The surface this nanobody covers is mostly helical, with greasy side chains in the middle and charged ones around the rim. It belongs to a carrier domain-containing protein from Rhodobacterales. All structures and binding effects here are computed, and none is an experimental finding.

Target sequence: MPENTVSDQAMRAFLRSSVARIAKRPVEEIDDETPIQDYGLTSLEVVILSGSLEDEFGLEIDPALVFEFRTIDLVCERLAGDRG

Starting nanobody: DVQLVESGGGLVQPGGSLRLSCAASGRTSNIYLMGWFRQAPGKAREFVVAIRNNGRIQDAVSLEGRFTISRDNAKNTVYLQINSLRPEDTAVYYCASVALSSPDYSSLDDYDDYWGQGTLVTVSS

Predicted structure:
């Protein structure tokens, strides 16, 4: 059974895949430095995204943190600090 | 499909409290999340608080814990307790829900969202 052991690459891959699915974009169009909301996610979709991230990695995430940190890069940096 | 009916809005004084209700009916078995958004005049709709089917609560940090959600599963109803009301809390409060085709988060593109018509909360000095 694959472990949900968090590596930086695993979290980034999950976020790219989740944003792509929600925004209905190819995953190849998602990059770590573009604000997540520039892909067209609504506030309800941000809540959905943060919830799926919580469940995947066993974290606690305020949905407003996605708005505050904006990008996959910064979100992952913040979450690495919380794991650390 | 899901129908959402909000109630409990009204006129309150600053420092007061108010409890809003949102009753869900229809196909409620696949509801993943219920929650509250608000929209003040001339502003974008903003997230307030939500509760997921597993009981996890997600709330907006900027509201400083003054907004508490609770759920009555027997009635498919969520409540929003608003305490220490301030004039800037004046807004139309909307109940929202998300129903997923399955509980698997990999199916995020396979969901429906439902919104109530809103209930007005006015906080007057």
């Amino acid at each position: 059974m694959p472990e949900n052991t968090v590596s930086d690459q695993a979290m980034r891959a999950f976020l790219r895949s989740s944003v792509a699915r929600i925004a209905k974009r190819p995953v190849e169009e998602i990059d770590d430095e573009t604000p997540i909301q520039d892909y067209g996610l609504t506030s309800l979709e941000v809540v959905i995204l943060s919830g799926s991230l919580e469940d995947e990695f066993g974290l606690e995430i305020d949905p407003a943190l996605v708005f505050e940190f904006r990008t996959i890069d910064l979100v992952c940096e913040r979450l690495a600090g919380d794991r650390g | 499909d899901v129908q959402l009916v909000e109630s409990g809005g009204g006129l309150v004084q600053p420092g007061g409290s108010l409890r809003l209700s949102c009753a869900a009916s229809g196909r409620t078995s696949n509801i993943y999340l219920m929650g509250w958004f608000r929209q003040a005049p001339g502003k974008a709709r903003e997230f307030v608080v939500a509760i997921r089917n597993n009981g996890r609560i997600q709330d907006a940090v900027s509201l400083e814990g003054r907004f508490t959600i609770s759920r009555d599963n027997a009635k498919n109803t969520v409540y929003l307790q608003i305490n220490s009301l301030r004039p800037e809390d004046t807004a139309v409060y909307y109940c929202a829900s998300v129903a997923l085709s399955s509980p698997d988060y990999s199916s995020l593109d396979d969901y429906d969202d439902y919104w109530g018509q809103g209930t007005l909360v006015t906080v007057s000095s």

Numbering runs sequentially along each chain, without an antibody scheme. At the start, the binder's framework and third binding loop, CDR3, lie against the target's Leu44, Val47 and Ile48, while CDR2 reaches the target's acidic Glu54 and Asp55. Every edit is to the binder, and each mutant is built from, and compared with, the best design so far.

If we change tyrosine 111 to valine and aspartate 113 to glutamate, does the binder hold onto the target any differently?

Prediction: Yes, it holds on better, and both edits carry forward. In CDR3, Tyr111 hydrogen-bonds to the target's Glu45 and rests against Glu45 and Ile48, whereas valine only grazes Glu45. The longer Glu113 keeps aspartate's contact with the target's Leu44 and reaches a hydrogen bond with Thr42, though it sits near the like charge of Glu45. This mutant alone cannot divide the credit between the edits.

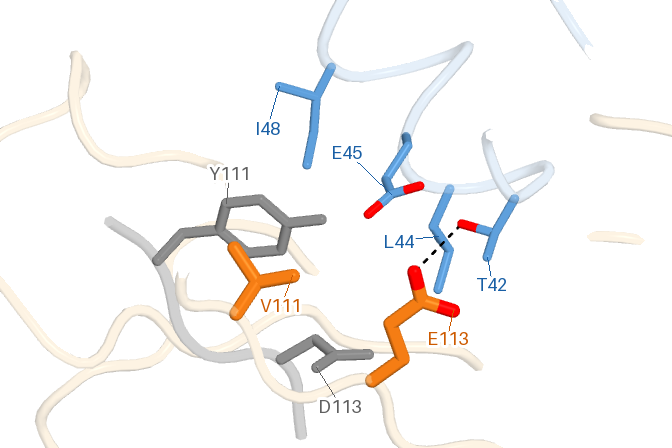
Tyrosine 111 to valine and aspartate 113 to glutamate near the target's Thr42, Leu44, Glu45 and Ile48, with old side chains gray, new ones orange and target residues blue. These views use one predicted model apiece and draw its polar contacts as dashes; the text follows the consensus of the predictions, so the two can differ.

What does glutamine 58 to aspartate do to binding?

Prediction: Decline, and a steep one. Gln58, in CDR2, hydrogen-bonds to the target's Ser50 and Val47 backbone and leans on Pro63. With aspartate, the binder has no reliable placement on the target. A shorter side chain that cannot donate hydrogen bonds, and that brings negative charge toward an acidic region, is probably a poor substitute.

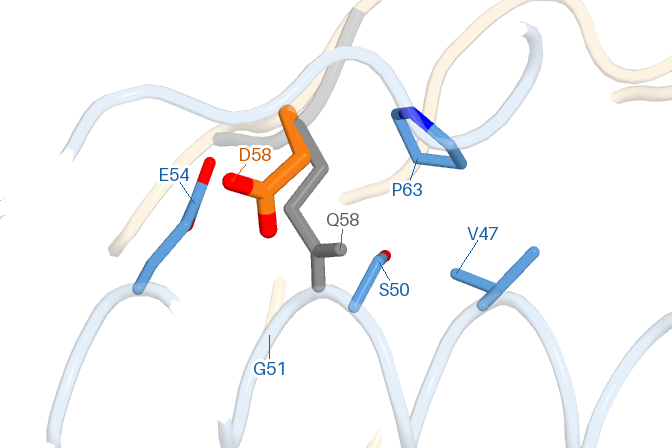
Glutamine 58 to aspartate, overlaid on the earlier design's pose, with the target's Val47, Ser50, Gly51, Glu54 and Pro63.

True or false: arginine 52 to serine changes binding very little.

Prediction: False; binding deteriorates sharply. Arg52, also in CDR2, forms a salt bridge with the target's Asp55, and the serine mutant finds no convincing binding arrangement. Serine has neither the reach nor the charge for that bridge, which suggests that arginine helps anchor the binder.

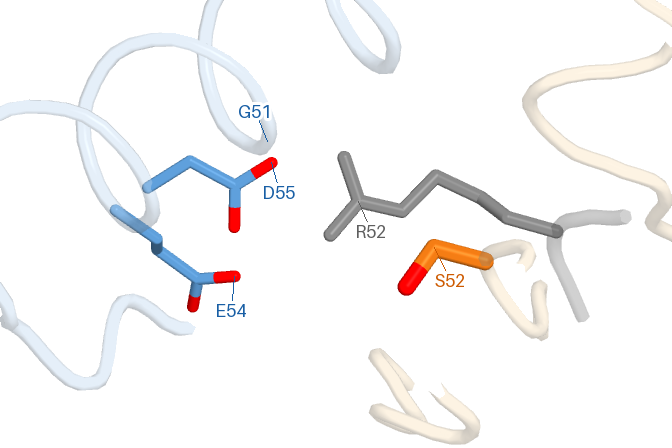
Arginine 52 to serine, with the target's Gly51, Glu54 and Asp55.

Does the serine 106 to asparagine mutant bind less or more avidly than the best design so far?

Prediction: About equally avidly, so serine stays. Ser106, in CDR3, has no lasting contact with the target. Asparagine adds a backbone hydrogen bond to the target's Arg21, but a bond at the rim, where water competes, may be worth little.

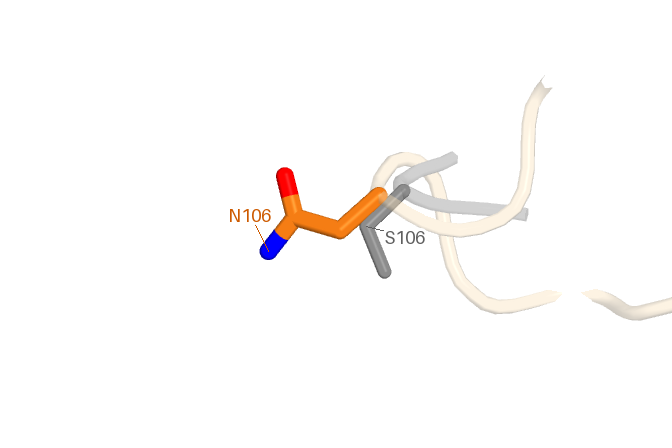
Serine 106 to asparagine, with no target residue close enough to draw.

If we swap glutamate 113 to tryptophan, does the binder's hold change?

Prediction: Yes, it loses much of its hold. Glu113 hydrogen-bonds to the target's Thr42 and lies against Leu44, and with tryptophan the complex cannot be modelled with confidence. The edit removes the like charge near the target's Glu45, but the large, rigid ring probably fits badly and cannot reproduce glutamate's bond.

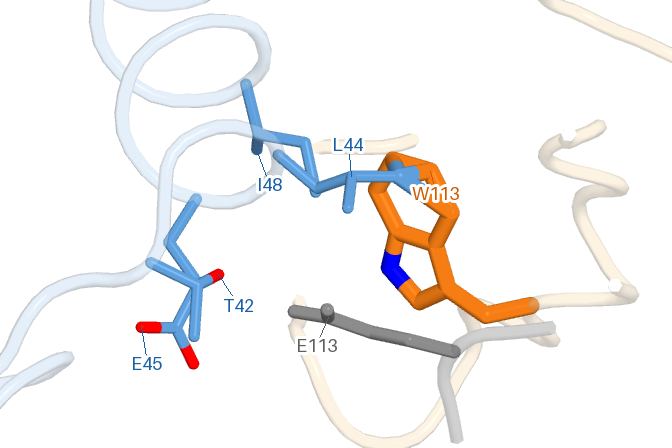
Glutamate 113 to tryptophan, with the target's Thr42, Leu44, Glu45 and Ile48.

What verdict describes the effect of valine 98 to alanine on binding?

Prediction: Improvement, and the edit is kept. Val98, in CDR3, touches the target's Leu44 and Ile48, while alanine touches only Leu44. Elsewhere, the binder's Val111 settles onto the target's Ile48 and its Arg52 onto Gly51, although its Trp115 leaves Leu44. The smaller side chain may give its neighbors room to seat themselves.

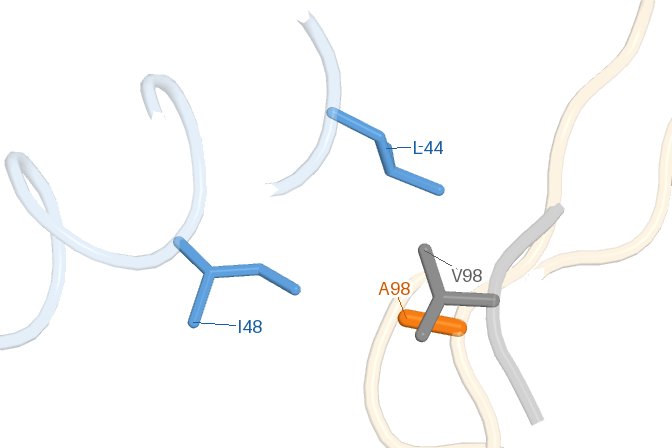
Valine 98 to alanine, with the target's Leu44 and Ile48.

True or false: serine 107 to tyrosine, together with glutamate 113 to alanine, leaves binding much as it is.

Prediction: False; binding deteriorates. Ser107, in CDR3, makes no stable contact, whereas tyrosine lies against the target's Ile48 and Ser52 and hydrogen-bonds to Asp55. However, Ala113 loses the bond to the target's Thr42 and only brushes Leu44. The binder's Leu108 also shifts from the target's Ile48 to Arg21, and its Val61 loses a backbone bond to Asp62. The losses seem to outweigh the gains, though neither edit can be blamed alone.

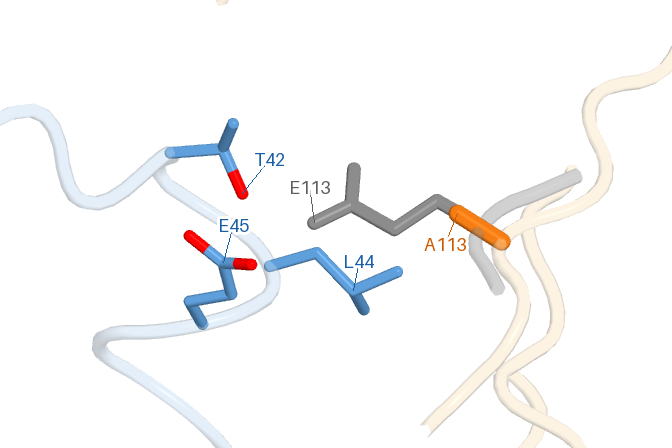
Glutamate 113 to alanine, with the target's Thr42, Leu44 and Glu45.

Would the arginine 52 to phenylalanine mutant bind less or more avidly?

Prediction: Less avidly. In the best design so far, Arg52 bridges to the target's Glu54 and Asp55, rests on Gly51 and hydrogen-bonds to its backbone. Phenylalanine keeps only the packing on Gly51. The setback is milder than with serine, so bulk may do part of arginine's job, with charge and hydrogen bonding supplying the rest.

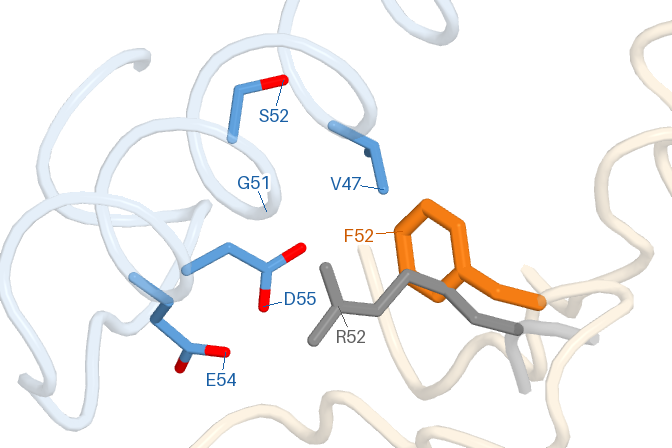
Arginine 52 to phenylalanine, with the target's Val47, Gly51, Ser52, Glu54 and Asp55.

If we change leucine 108 to proline, does the binder grip any differently?

Prediction: Yes, it holds on better, and proline carries forward. Leu108, in CDR3, touches the target's Ile22, Ile48 and Ser52. Proline keeps only Ile48, while the binder's Asp109 picks up Ile22 and its Arg52 slips off Gly51. The contacts do not explain the gain, but proline's ring may steady the loop in a useful shape.

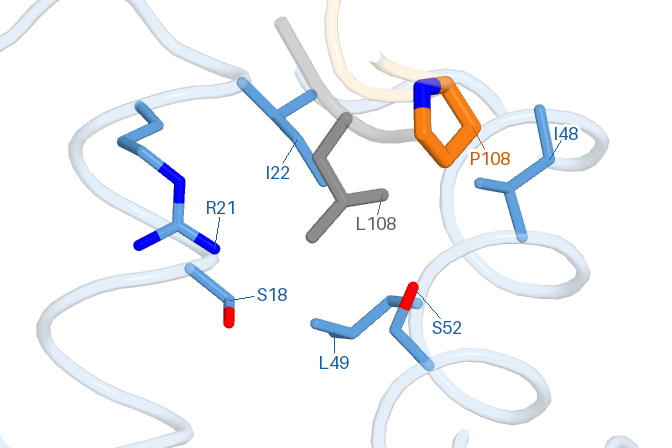
Leucine 108 to proline, with the target's Ser18, Arg21, Ile22, Ile48, Leu49 and Ser52.

How does binding respond to alanine 98 to valine plus proline 108 to valine?

Prediction: Decline. Val98 regains contact with the target's Ile48 alongside Leu44, and Val108 touches Ile48 just as proline does, but the binder's Asp109 loses the target's Ile22. The result fits both crowding at 98 and a looser loop at 108, without separating them.

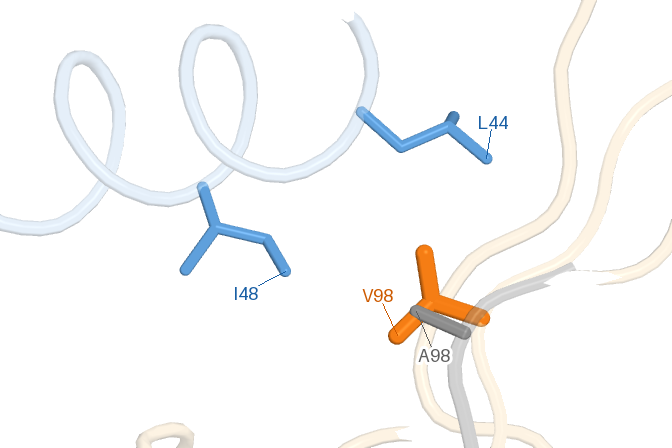
Alanine 98 to valine, with the target's Leu44 and Ile48.

True or false: alanine 50 to serine makes little difference to binding.

Prediction: False; binding improves, and the edit is kept. Either side chain at this CDR2 position only skims the target's Val47, so the effect is probably indirect. The binder's Arg52 recovers its packing and backbone bond at the target's Gly51, and its Gln58 trades a bond to the target's Val47 backbone for one to Glu54. The added hydroxyl may help position these neighbors.

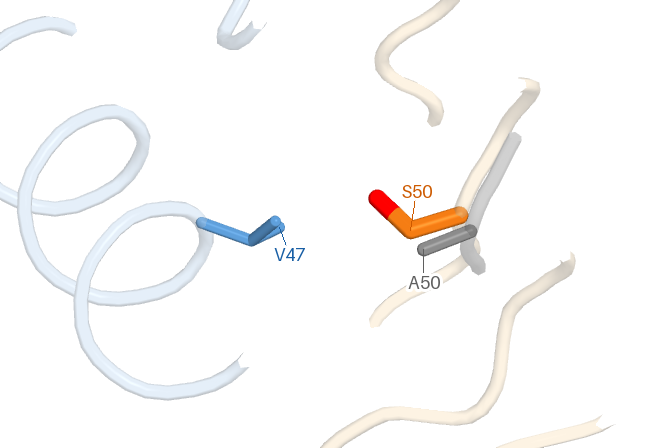
Alanine 50 to serine, with the target's Val47.

With leucine 33 to methionine and glutamine 58 to leucine, does the mutant bind less or more avidly?

Prediction: Less avidly. In CDR1, Leu33 hardly reaches the target's Leu44, Val47 and Ile48, and methionine packs against them all. Leu58, however, keeps only the contact with the target's Pro63, giving up glutamine's hydrogen bonds to Ser50, Glu54 and the Ile61 backbone. The binder's Arg52 also loses its bridge to Glu54. The lost polar network is the likelier cause, but methionine is not tested alone.

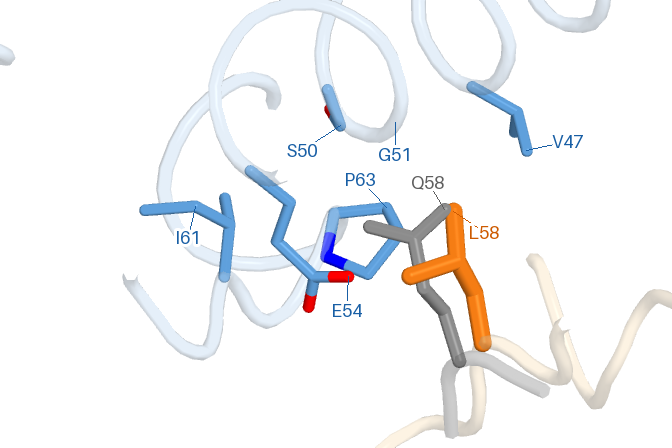
Glutamine 58 to leucine, with the target's Val47, Ser50, Gly51, Glu54, Ile61 and Pro63.

If we make arginine 52 to histidine and glutamate 113 to isoleucine together, does the hold change?

Prediction: Yes, the binder loses its hold badly, and no dependable complex emerges. Histidine is shorter than arginine and mostly neutral, so it is ill suited to bridging the target's Glu54 and Asp55. Isoleucine cannot hydrogen-bond to the target's Thr42 as glutamate does. Either edit, or both, could be responsible.

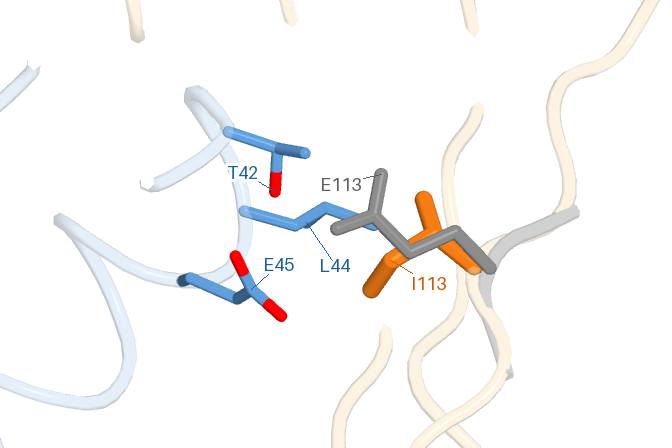
Glutamate 113 to isoleucine, overlaid on the earlier design's pose, with the target's Thr42, Leu44 and Glu45.

What verdict sums up the effect of valine 111 to tyrosine on binding?

Prediction: Decline. Valine simply rests on the target's Ile48, and tyrosine adds packing and a hydrogen bond with Glu45. Other contacts appear too, but the binder's Phe47 loses the target's Phe67, its Arg52 loses the Gly51 backbone bond, and its Asp109 loses Ile22. The ring may shift the whole binder slightly. This reversal suggests that valine contributes to the first mutant's gain.

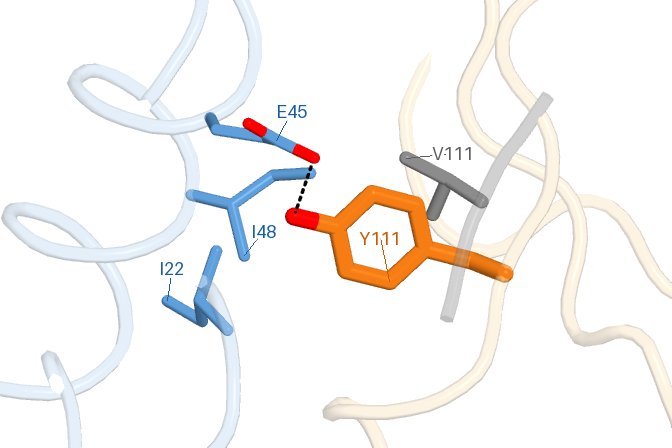
Valine 111 to tyrosine, with the target's Ile22, Glu45 and Ile48.

True or false: leucine 33 to aspartate, with aspartate 59 to glutamate, has little effect on binding.

Prediction: False; binding deteriorates greatly. Asp33 retains only a faint touch on the target's Val47, and Glu59, in CDR2, grazes the target's Asp62 and Pro63 just as aspartate does. The binder's Gln58 loses its bond to the target's Glu54. These small changes hardly account for the drop. Burying a charge beside the greasy patch at 33 is a plausible cause, though that edit is not isolated.

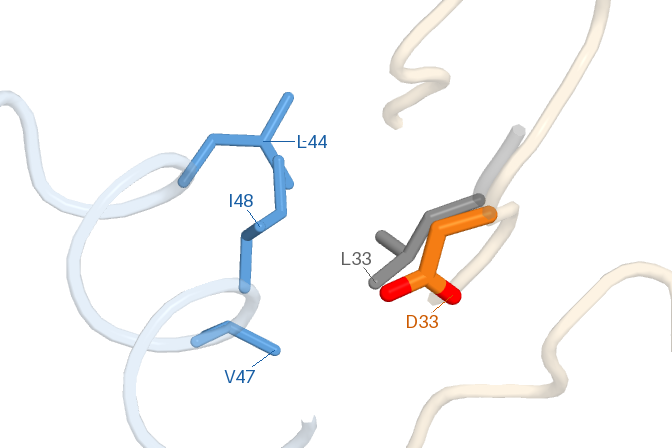
Leucine 33 to aspartate, with the target's Leu44, Val47 and Ile48.

Does the aspartate 59 to arginine mutant bind less or more avidly than the best design so far?

Prediction: About equally avidly, so aspartate stays. Both side chains make only glancing contact with the target's Asp62 and Pro63, and arginine forms no salt bridge. The position appears indifferent to charge, which points further suspicion at Asp33 in the previous mutant.

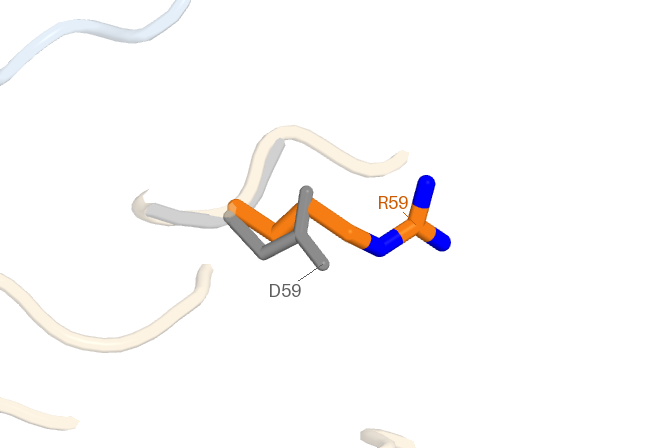
Aspartate 59 to arginine, with no target residue close enough to draw.

The best design overall carries alanine 50 to serine, valine 98 to alanine, leucine 108 to proline, tyrosine 111 to valine and aspartate 113 to glutamate. It is predicted to bind far better than the starting nanobody, with a confidently modelled interface.

Final nanobody: DVQLVESGGGLVQPGGSLRLSCAASGRTSNIYLMGWFRQAPGKAREFVVSIRNNGRIQDAVSLEGRFTISRDNAKNTVYLQINSLRPEDTAVYYCASAALSSPDYSSPDDVDEYWGQGTLVTVSS

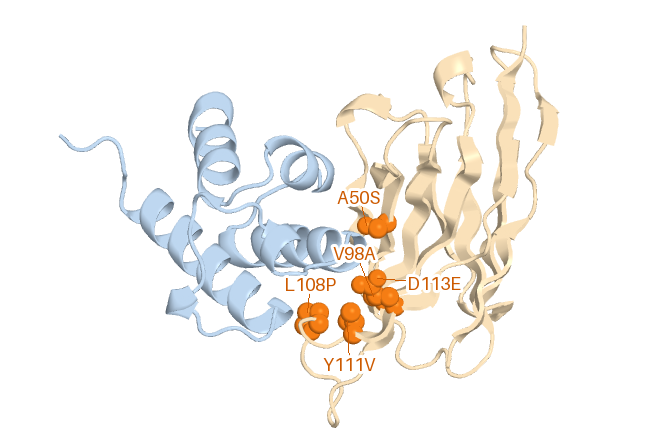
The whole final complex, with the target pale blue, the binder pale orange and side chains that differ from the start as orange spheres.

For the target's greasy center, the predictions favor a close, uncrowded fit. The binder's framework Phe37, Phe47 and Trp115 cover the target's Leu44, Val47, Pro63 and Phe67, while compact CDR3 residues do best around Leu44 and Ile48: alanine at 98, proline at 108 and valine at 111.

Around that center, they favor polar side chains with enough reach. The binder needs arginine at 52 for the target's Glu54 and Asp55, and glutamine at 58 for the target's Ser50, Glu54 and Ile61 backbone, apparently helped by its own Ser50. Glutamate at 113 suits the target's Thr42. The binder's Arg56 adds bridges to the same acidic pair, and its Asp109 and Asp110 meet the target's Arg21 and Lys24.

The predictions argue against replacing the binder's Arg52, Gln58 or Glu113, against extra bulk at 98 or 111, and probably against negative charge at 33. They also give little reason to chase added contacts that come at the cost of these anchors.